# A nanobody against bacterial single-stranded DNA-binding protein

Bacterial single-stranded DNA-binding protein coats exposed DNA strands during replication and repair. The site examined here spanned several β-strands, neighbouring helices and the C-terminal tail, and the binder was a nanobody. Nothing here was measured: every structure and outcome is a computed prediction.

Target sequence: MKNQVTLIGYVGSEPETRAYPSGDLVTSISLATSEKWRDRQSNELKEHTEWHRVVFRDRGGFKLGLRAKDLIQKGAKLFVQGPQRTRSWEKDGIKHRLTEVDADEFLLLDSVNKASEPSATDDAGSQTNWAQTYPEPDF

Starting nanobody: QWQLVESGGGLVQAGGSLRLSCTASGFTFSKYPMGWYRQTAGNEREWVAFILNEEITDYADSVKGRFTISRDNAKNTVYLQMNSLKPEDTAVYYCAALRLGSLRSSWGQGTPVTVSS

This is the structural model for those sequences.
């Protein structure tokens, strides 16, 4: 069996971060994906936007929640993969459901192009943006 | 050790087409998403296109409908088909091998594209 969602979209909200008592972080975002098509009947271009809740959790030494907190900003173009999870609970007789993508991986697409190339020679700090690193010796 | 070599750039008239290629070596190409980026003098490098596989691609709004990214894992090569070129598309084009969940990416040296009006 397989449960995996792949999303490429724009971050629509400021990331919200919570900490568990253990110190592990969870960062949550809303991610927008859009489709366009031509309506055969009206011959107009149509567009639909779907909103996804995405969560990034620290997992032991893998600090995905912390990295999401530090790197993701509203308006960023993001690639995400992970399983879909639906949580349900009842409070005061009201049933609640929350569907989210429990991310295993993400990549900031547009931050890879944030190189400060004109000033990069004395700006070692430009390498703080991991997406701008030059050829790497090993992955 | 990881190498990415872009090719296919050149001078072209507005409205014309070019196909860029990027050949990879030194790593398992099929494991990594690929992207195309471009940079003009004095500006930040701009994302252009992304590909995981033939079904999972995306484009910057400025090129959507005109550019098509594709890959051939048997040839360790990613392509950018650029149609309906505009002077605004003039830039050095870079391919990148993108590492999921990592701060690091690998880059080629770039291939210049000039679109004359």
């Amino acid at each position: 069996m397989k449960n995996q969602v792949t999303l490429i979209g724009y971050v629509g909200s400021e990331p919200e971060t919570r900490a568990y008592p253990s110190g592990d972080l969870v960062t949550s975002i809303s991610l927008a994906t859009s489709e366009k098509w031509r309506d055969r009947q009206s011959n107009e271009l149509k567009e639909h936007t779907e909103w996804h809740r995405v969560v990034f959790r620290d997992r032991g030494g893998f600090k995905l929640g912390l990295r999401a907190k530090d790197l993701i900003q509203k308006g960023a173009k993001l690639f995400v993969q992970g399983p879909q999870r639906t949580r349900s609970w009842e409070k005061d007789g009201i049933k609640h459901r929350l569907t989210e993508v429990d991310a295993d991986e993400f990549l900031l697409l547009d931050s890879v192009n944030k190189a400060s190339e004109p000033s990069a020679t004395d700006d070692a700090g430009s390498q703080t943006n991991w997406a701008q690193t030059y050829p790497e010796p090993d992955f | 050790q990881w190498q990415l070599v872009e090719s296919g750039g050149g001078l072209v008239q507005a409205g014309g087409s070019l196909r860029l290629s990027c050949t990879a070596s030194g790593f398992t190409f099929s494991k990594y998403p690929m992207g195309w980026y471009r940079q003009t003098a004095g500006n930040e490098r701009e994302w252009v296109a992304f590909i995981l596989n033939e079904e999972i691609t995306d484009y910057a709004d400025s090129v959507k409908g005109r550019f098509t990214i594709s890959r051939d894992n048997a040839k360790n090569t990613v392509y950018l088909q650029m149609n309906s070129l505009k002077p605004e598309d003039t830039a050095v084009y870079y391919c990148a091998a993108l590492r999921l969940g990592s701060l690091r990416s690998s880059w080629g040296q770039g291939t210049p594209v000039t679109v004359s009006s």

Numbering is sequential along each chain and follows no antibody scheme. Each candidate was built from, and compared with, the best design so far, called the incumbent. Replacements were always in the binder.

## The far end of CDR3

The first candidate combined Ser102→Gly, Arg104→Gly and Ser105→Pro. Arg104 had formed a salt bridge with target Glu136, while Ser102 grazed target Trp130 and Ser105 grazed target Val112. Predicted binding came out level with the starting design, which stayed. In a shifted pose, the bridge was gone and Gly102 made a backbone hydrogen bond with target Phe106, so gains and losses may have cancelled.

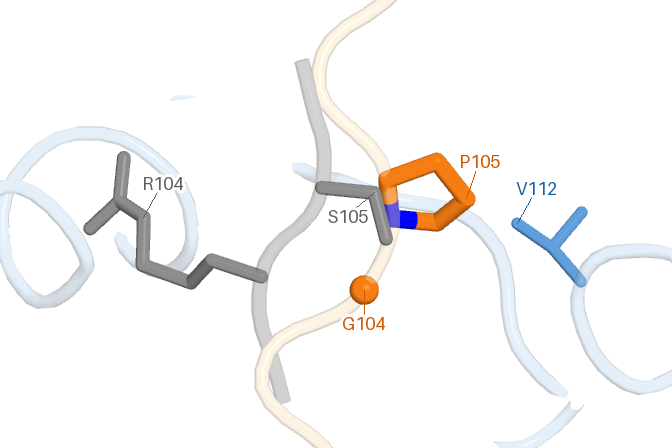
Arg104→Gly and Ser105→Pro near target Val112, with the old binder laid onto the new pose (old side chains gray, new ones orange, target residues blue). Here and below, any dashes link polar atoms that lie close in one sampled model; the description keeps to bonds found in a majority of the models.

Next came Arg104→Gly alone, again removing the partner of target Glu136. Predicted affinity improved, and this became the incumbent. Gly104 made no steady contact, but the pose moved so that binder Ser102 hydrogen-bonded to the backbone of target Leu108 and rested against target Val112. A small, flexible residue probably let the loop settle in a way worth more than the salt bridge.

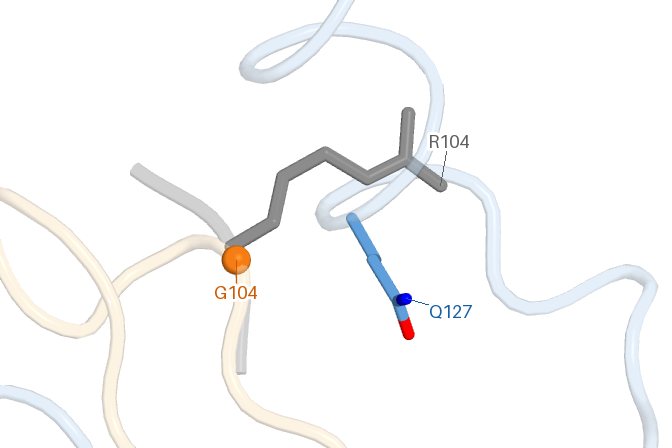
Arg104→Gly near target Gln127, with the old binder laid onto the new pose.

## CDR2 and CDR3 against the strands

Phe50→Arg and Asp58→Phe were tried together in CDR2. Phe50 had covered target Ile8, Phe79 and Leu109, while Asp58 touched target Ile8 and formed a salt bridge with target Lys77. Carrying both, the binder was predicted to bind far worse than the incumbent. No reliable pose emerged, but placing a charge on a hydrophobic patch and removing an ion pair could each have been costly.

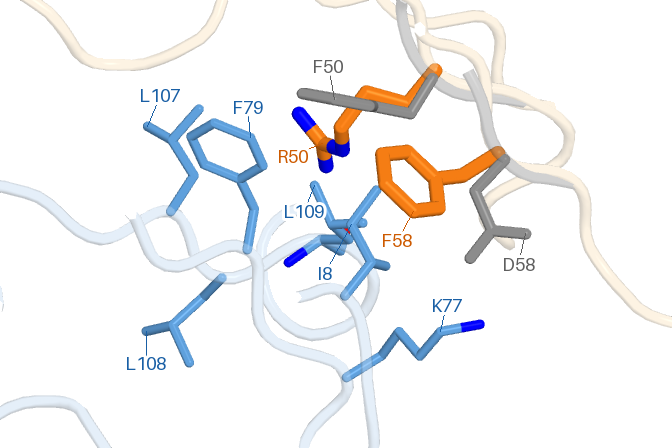
Phe50→Arg and Asp58→Phe laid onto the earlier pose, near target Ile8, Lys77, Phe79 and Leu109.

Asp58→Ile changed only the residue facing target Ile8 and Lys77. The binder ended up with far weaker predicted binding and could not be placed with confidence. Isoleucine might suit a hydrophobic neighbour but cannot pair with lysine, which suggests that the aspartate's charge mattered.

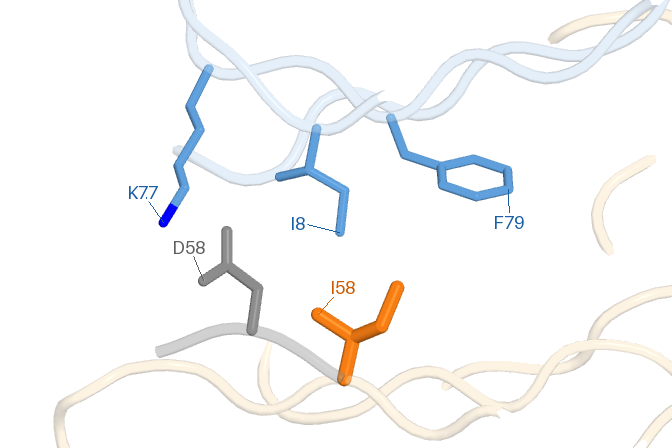
Asp58→Ile beside target Ile8, Lys77 and Phe79.

Another candidate joined Phe50→Met, Leu100→Glu and Gly104→Leu. Phe50 had sat on the hydrophobic patch, Leu100 touched target Glu105 and Pro137, and Gly104 had no steady partner. The prediction left the incumbent as much the better binder. There was no trustworthy pose. Repulsion between the new glutamate and target Glu105 was plausible, as were costs from losing the aromatic ring or the flexible glycine.

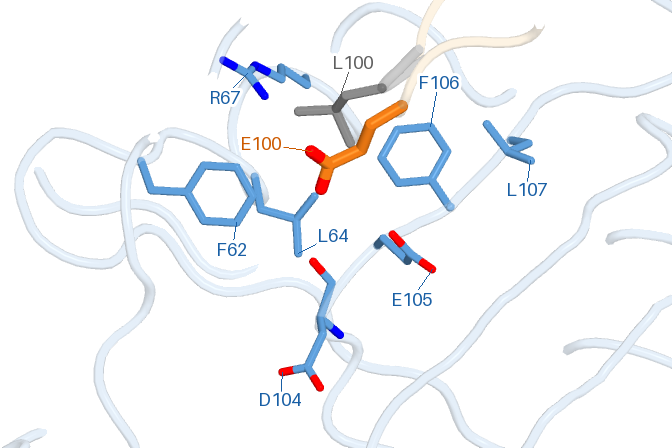
Leu100→Glu among target Leu64, Arg67, Asp104, Glu105 and Phe106.

Leu100→Val shortened the side chain lying against target Glu105 and Pro137. Relative to the incumbent, it weakened the modelled association. Valine kept only Glu105, and as the pose shifted, binder Ser102 left target Val112. The position seemed to need more reach.

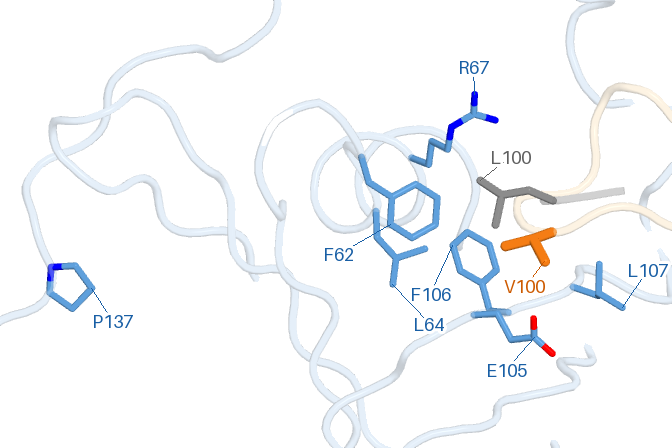
Leu100→Val near target Glu105, Phe106, Leu107 and Pro137.

Phe50→Ser and Leu98→Val altered the cover over target Ile8, Phe79 and Leu109 and the CDR3 contact with target Leu107, respectively. The result was a large loss in predicted binding. No dependable pose was found, though both smaller side chains would probably bury less hydrophobic surface.

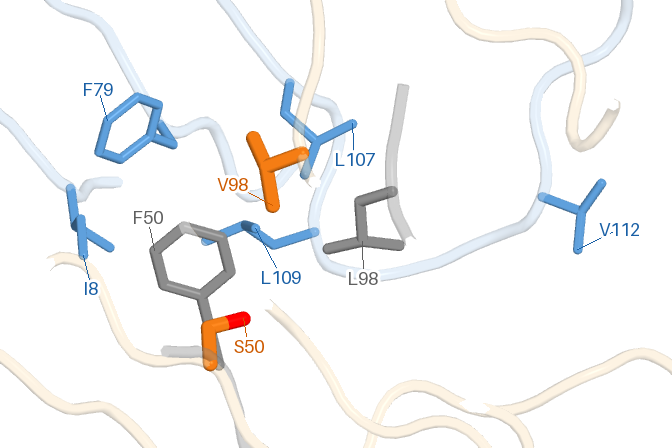
Phe50→Ser and Leu98→Val with target Ile8, Phe79, Leu107 and Leu109.

Arg99→Leu replaced a residue that only brushed target Leu107. Computed affinity diminished. Leucine grazed target Leu107 and Tyr134, but in the shifted pose binder Arg45 left target Asn113, and binder Ser102 lost its hold on target Leu108 and Val112. The arginine may have helped position the loop despite making little direct contact.

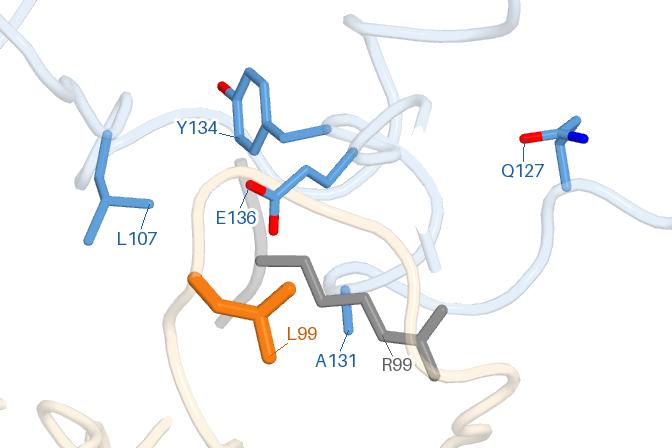
Arg99→Leu near target Leu107, Tyr134 and Glu136.

Ile56→His, Tyr59→Asp and Gly101→Leu came as a set. Ile56 had rested on target Thr6, Tyr59 skimmed target Lys77, and Gly101 shared a backbone hydrogen bond with target Phe106. With these three, the binder was expected to bind far worse. Leucine might have crowded the backbone pairing, but without a credible pose the cause remained open.

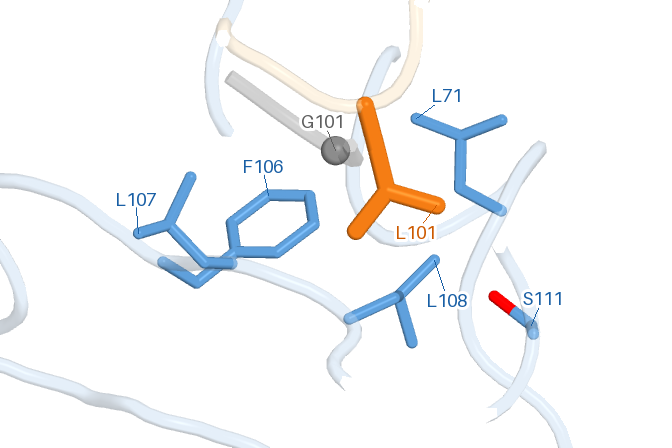
Gly101→Leu laid onto the earlier pose, near target Leu71, Phe106 and Leu108.

## The middle of CDR3 and the edge of CDR2

Leu100→Trp and Gly101→Asn enlarged two neighbours, the first touching target Glu105 and Pro137, the second bonded to the backbone of target Phe106. This pair ended up binding better in the prediction and was carried forward alongside Gly104. In a shifted pose, Trp100 lay across target Phe79, Glu105 and Leu107. Asn101 kept the backbone bond, added another hydrogen bond to the Phe106 backbone, and nestled against target Leu64, Glu105 and Phe106. Together, the broad ring and polar amide apparently outweighed lost contacts with target Val112 and Leu71.

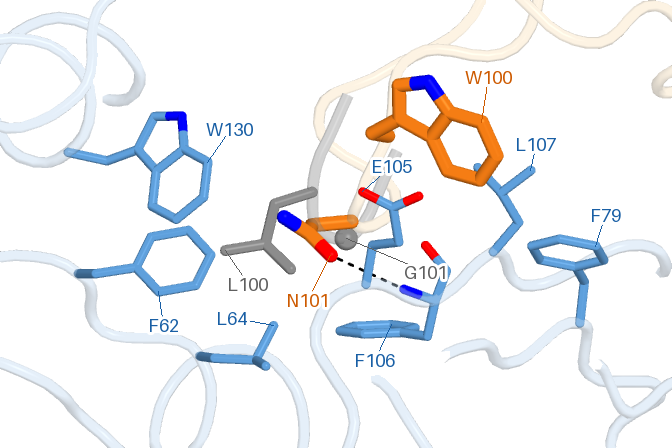
Leu100→Trp and Gly101→Asn with target Leu64, Phe79, Glu105, Phe106 and Leu107.

Phe27→Val, Ile56→Lys and Leu98→Phe followed. Phe27 in CDR1 had no steady contact, Ile56 met target Thr6, and Leu98 met target Leu107. Against this candidate, the incumbent was predicted to be by far the better binder. The pose was too uncertain to show why, though crowding at position 98 was one possibility.

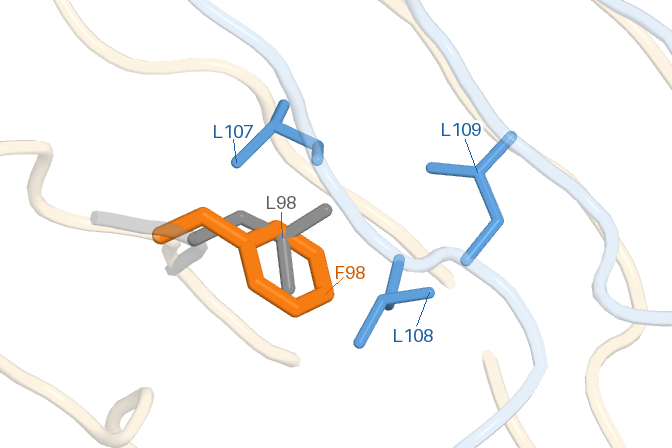
Leu98→Phe laid onto the earlier pose, beside target Leu107, Leu108 and Leu109.

Trp100→Phe and Asn101→Gly trimmed the ring spanning target Phe79, Glu105 and Leu107 and removed the amide bonded to target Phe106. Compared with the incumbent, they weakened the predicted association. Phe100 shifted to target Leu64, Glu105 and Phe106, Gly101 kept only the backbone pairing, and binder Tyr37 lost its packing against target Leu109. Either the smaller ring or the missing hydrogen bond could have contributed.

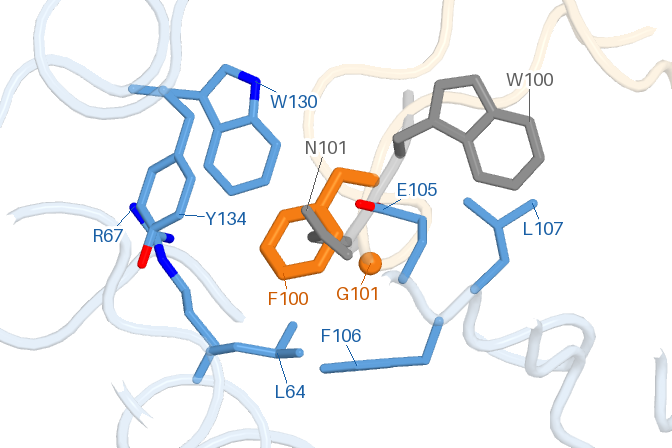
Trp100→Phe and Asn101→Gly near target Leu64, Glu105, Phe106 and Leu107.

Ile56→Val took one carbon from the side chain on target Thr6. Predicted binding was on a par with the incumbent, which was kept. Valine lightly touched target Thr6, Ile8 and Phe79, and binder Arg99 gained a salt bridge with target Asp122. Close packing on Thr6 seemed dispensable.

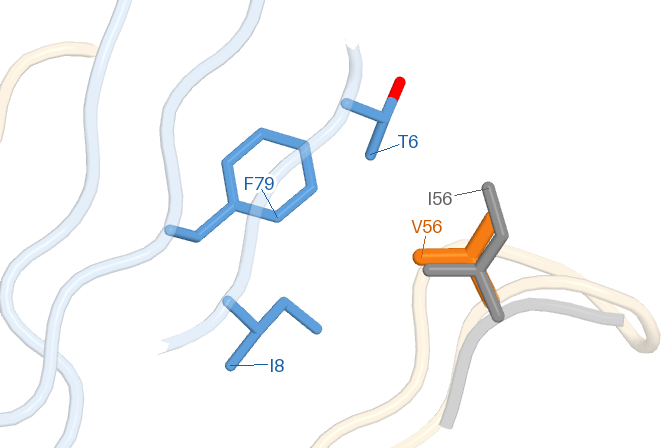
Ile56→Val beside target Thr6, Ile8 and Phe79.

## The helices and the tail

Leu103→Tyr changed the residue lying against target Arg67 and Trp130. Predicted affinity was retained, and the incumbent stayed. Tyrosine kept both partners, while the backbones of binder Asn101 and Ser102 gained hydrogen bonds to Arg67. Either bulky side chain appeared to fit, and the contacts did not explain why the added bonds brought no gain.

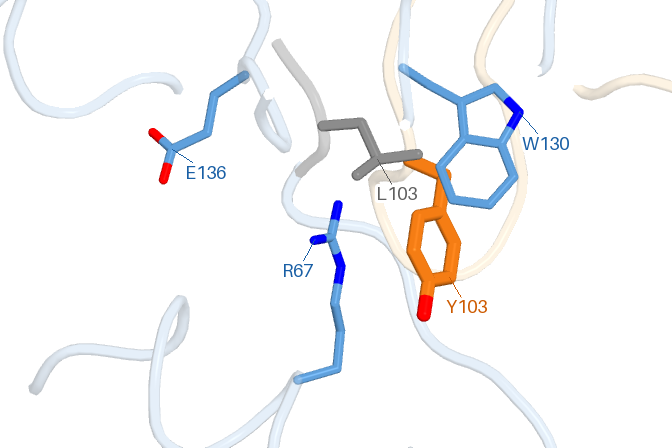
Leu103→Tyr with target Arg67, Trp130 and Glu136.

Leu103→Tyr then returned with Tyr32→Arg and Ser102→Gly. Leu103 had leaned on target Arg67 and Trp130, Tyr32 in CDR1 lacked a steady partner, and Ser102 bonded to the backbone of target Leu108. Carrying all three, the binder was predicted to bind better and became the incumbent. In the new pose, Arg32 formed a salt bridge with target Glu136, Tyr103 added target Ala131, and the backbones of binder Asn101 and Gly102 bonded to target Arg67. Binder Trp100 also reached target Phe106 and Pro137. Since tyrosine alone had been neutral, the gain probably needed the charge facing the acidic tail, the more flexible loop, or both.

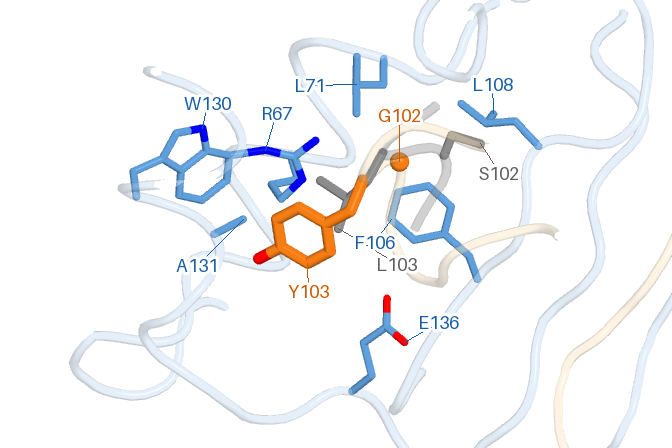
Leu103→Tyr and Ser102→Gly near target Arg67, Leu108, Trp130 and Ala131.

Ile56→Val was paired with Trp100→Leu. By now Ile56 only skimmed target Thr6, Ile8 and Phe79, whereas Trp100 contacted target Phe79, Glu105, Phe106, Leu107 and Pro137. The binder ended up with worse predicted binding. Val56 kept the same light contacts. Leu100 held Phe79 and Glu105 but lost the others, despite new contacts with target Glu136 and Phe139, the latter also reached by binder Lys31 and Pro33. Because valine had been tolerated earlier, losing tryptophan was the likelier cause.

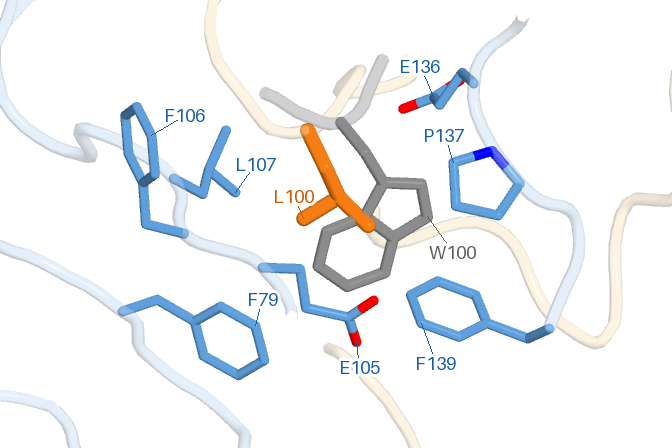
Trp100→Leu with target Phe79, Glu105, Leu107, Glu136 and Phe139.

## The whole interface

The best design overall carried Tyr32→Arg, Leu100→Trp, Gly101→Asn, Ser102→Gly, Leu103→Tyr and Arg104→Gly. It was predicted to bind far better than the starting nanobody, with moderate confidence in the modelled interface.

Final nanobody: QWQLVESGGGLVQAGGSLRLSCTASGFTFSKRPMGWYRQTAGNEREWVAFILNEEITDYADSVKGRFTISRDNAKNTVYLQMNSLKPEDTAVYYCAALRWNGYGSSWGQGTPVTVSS

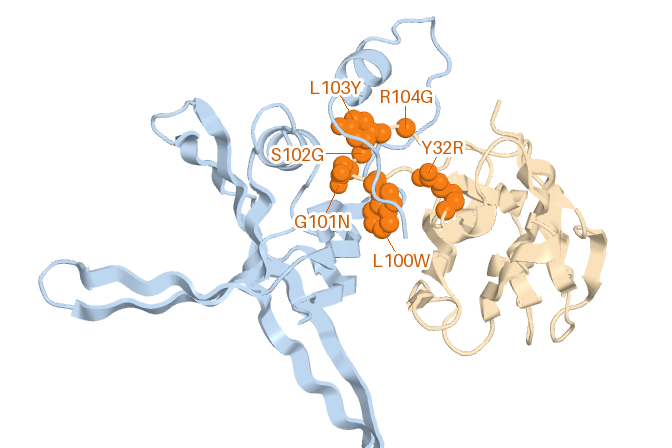
The final complex, with the target pale blue, the binder pale orange and side chains that differ from the start as orange spheres.

The predictions favored hydrophobic cover over target Ile8, Phe79, Leu107 and Leu109, supplied by binder Phe50, Leu98 and the large ring of Trp100, with binder Asp58 pairing with target Lys77. In CDR3, they favored an amide at 101 bonding to the target's Phe106 backbone, a bulky residue at 103 against the helices, and glycine at 104. Binder Arg32, facing the acidic tail, and Gly102 were favored only as part of a combination.

The predictions argued against making binder Asp58 or Arg99 hydrophobic, or shrinking position 100. Every candidate that replaced Phe50 or Leu98, or put an acid at 100, also had far worse predicted binding, although none of those changes was tested alone.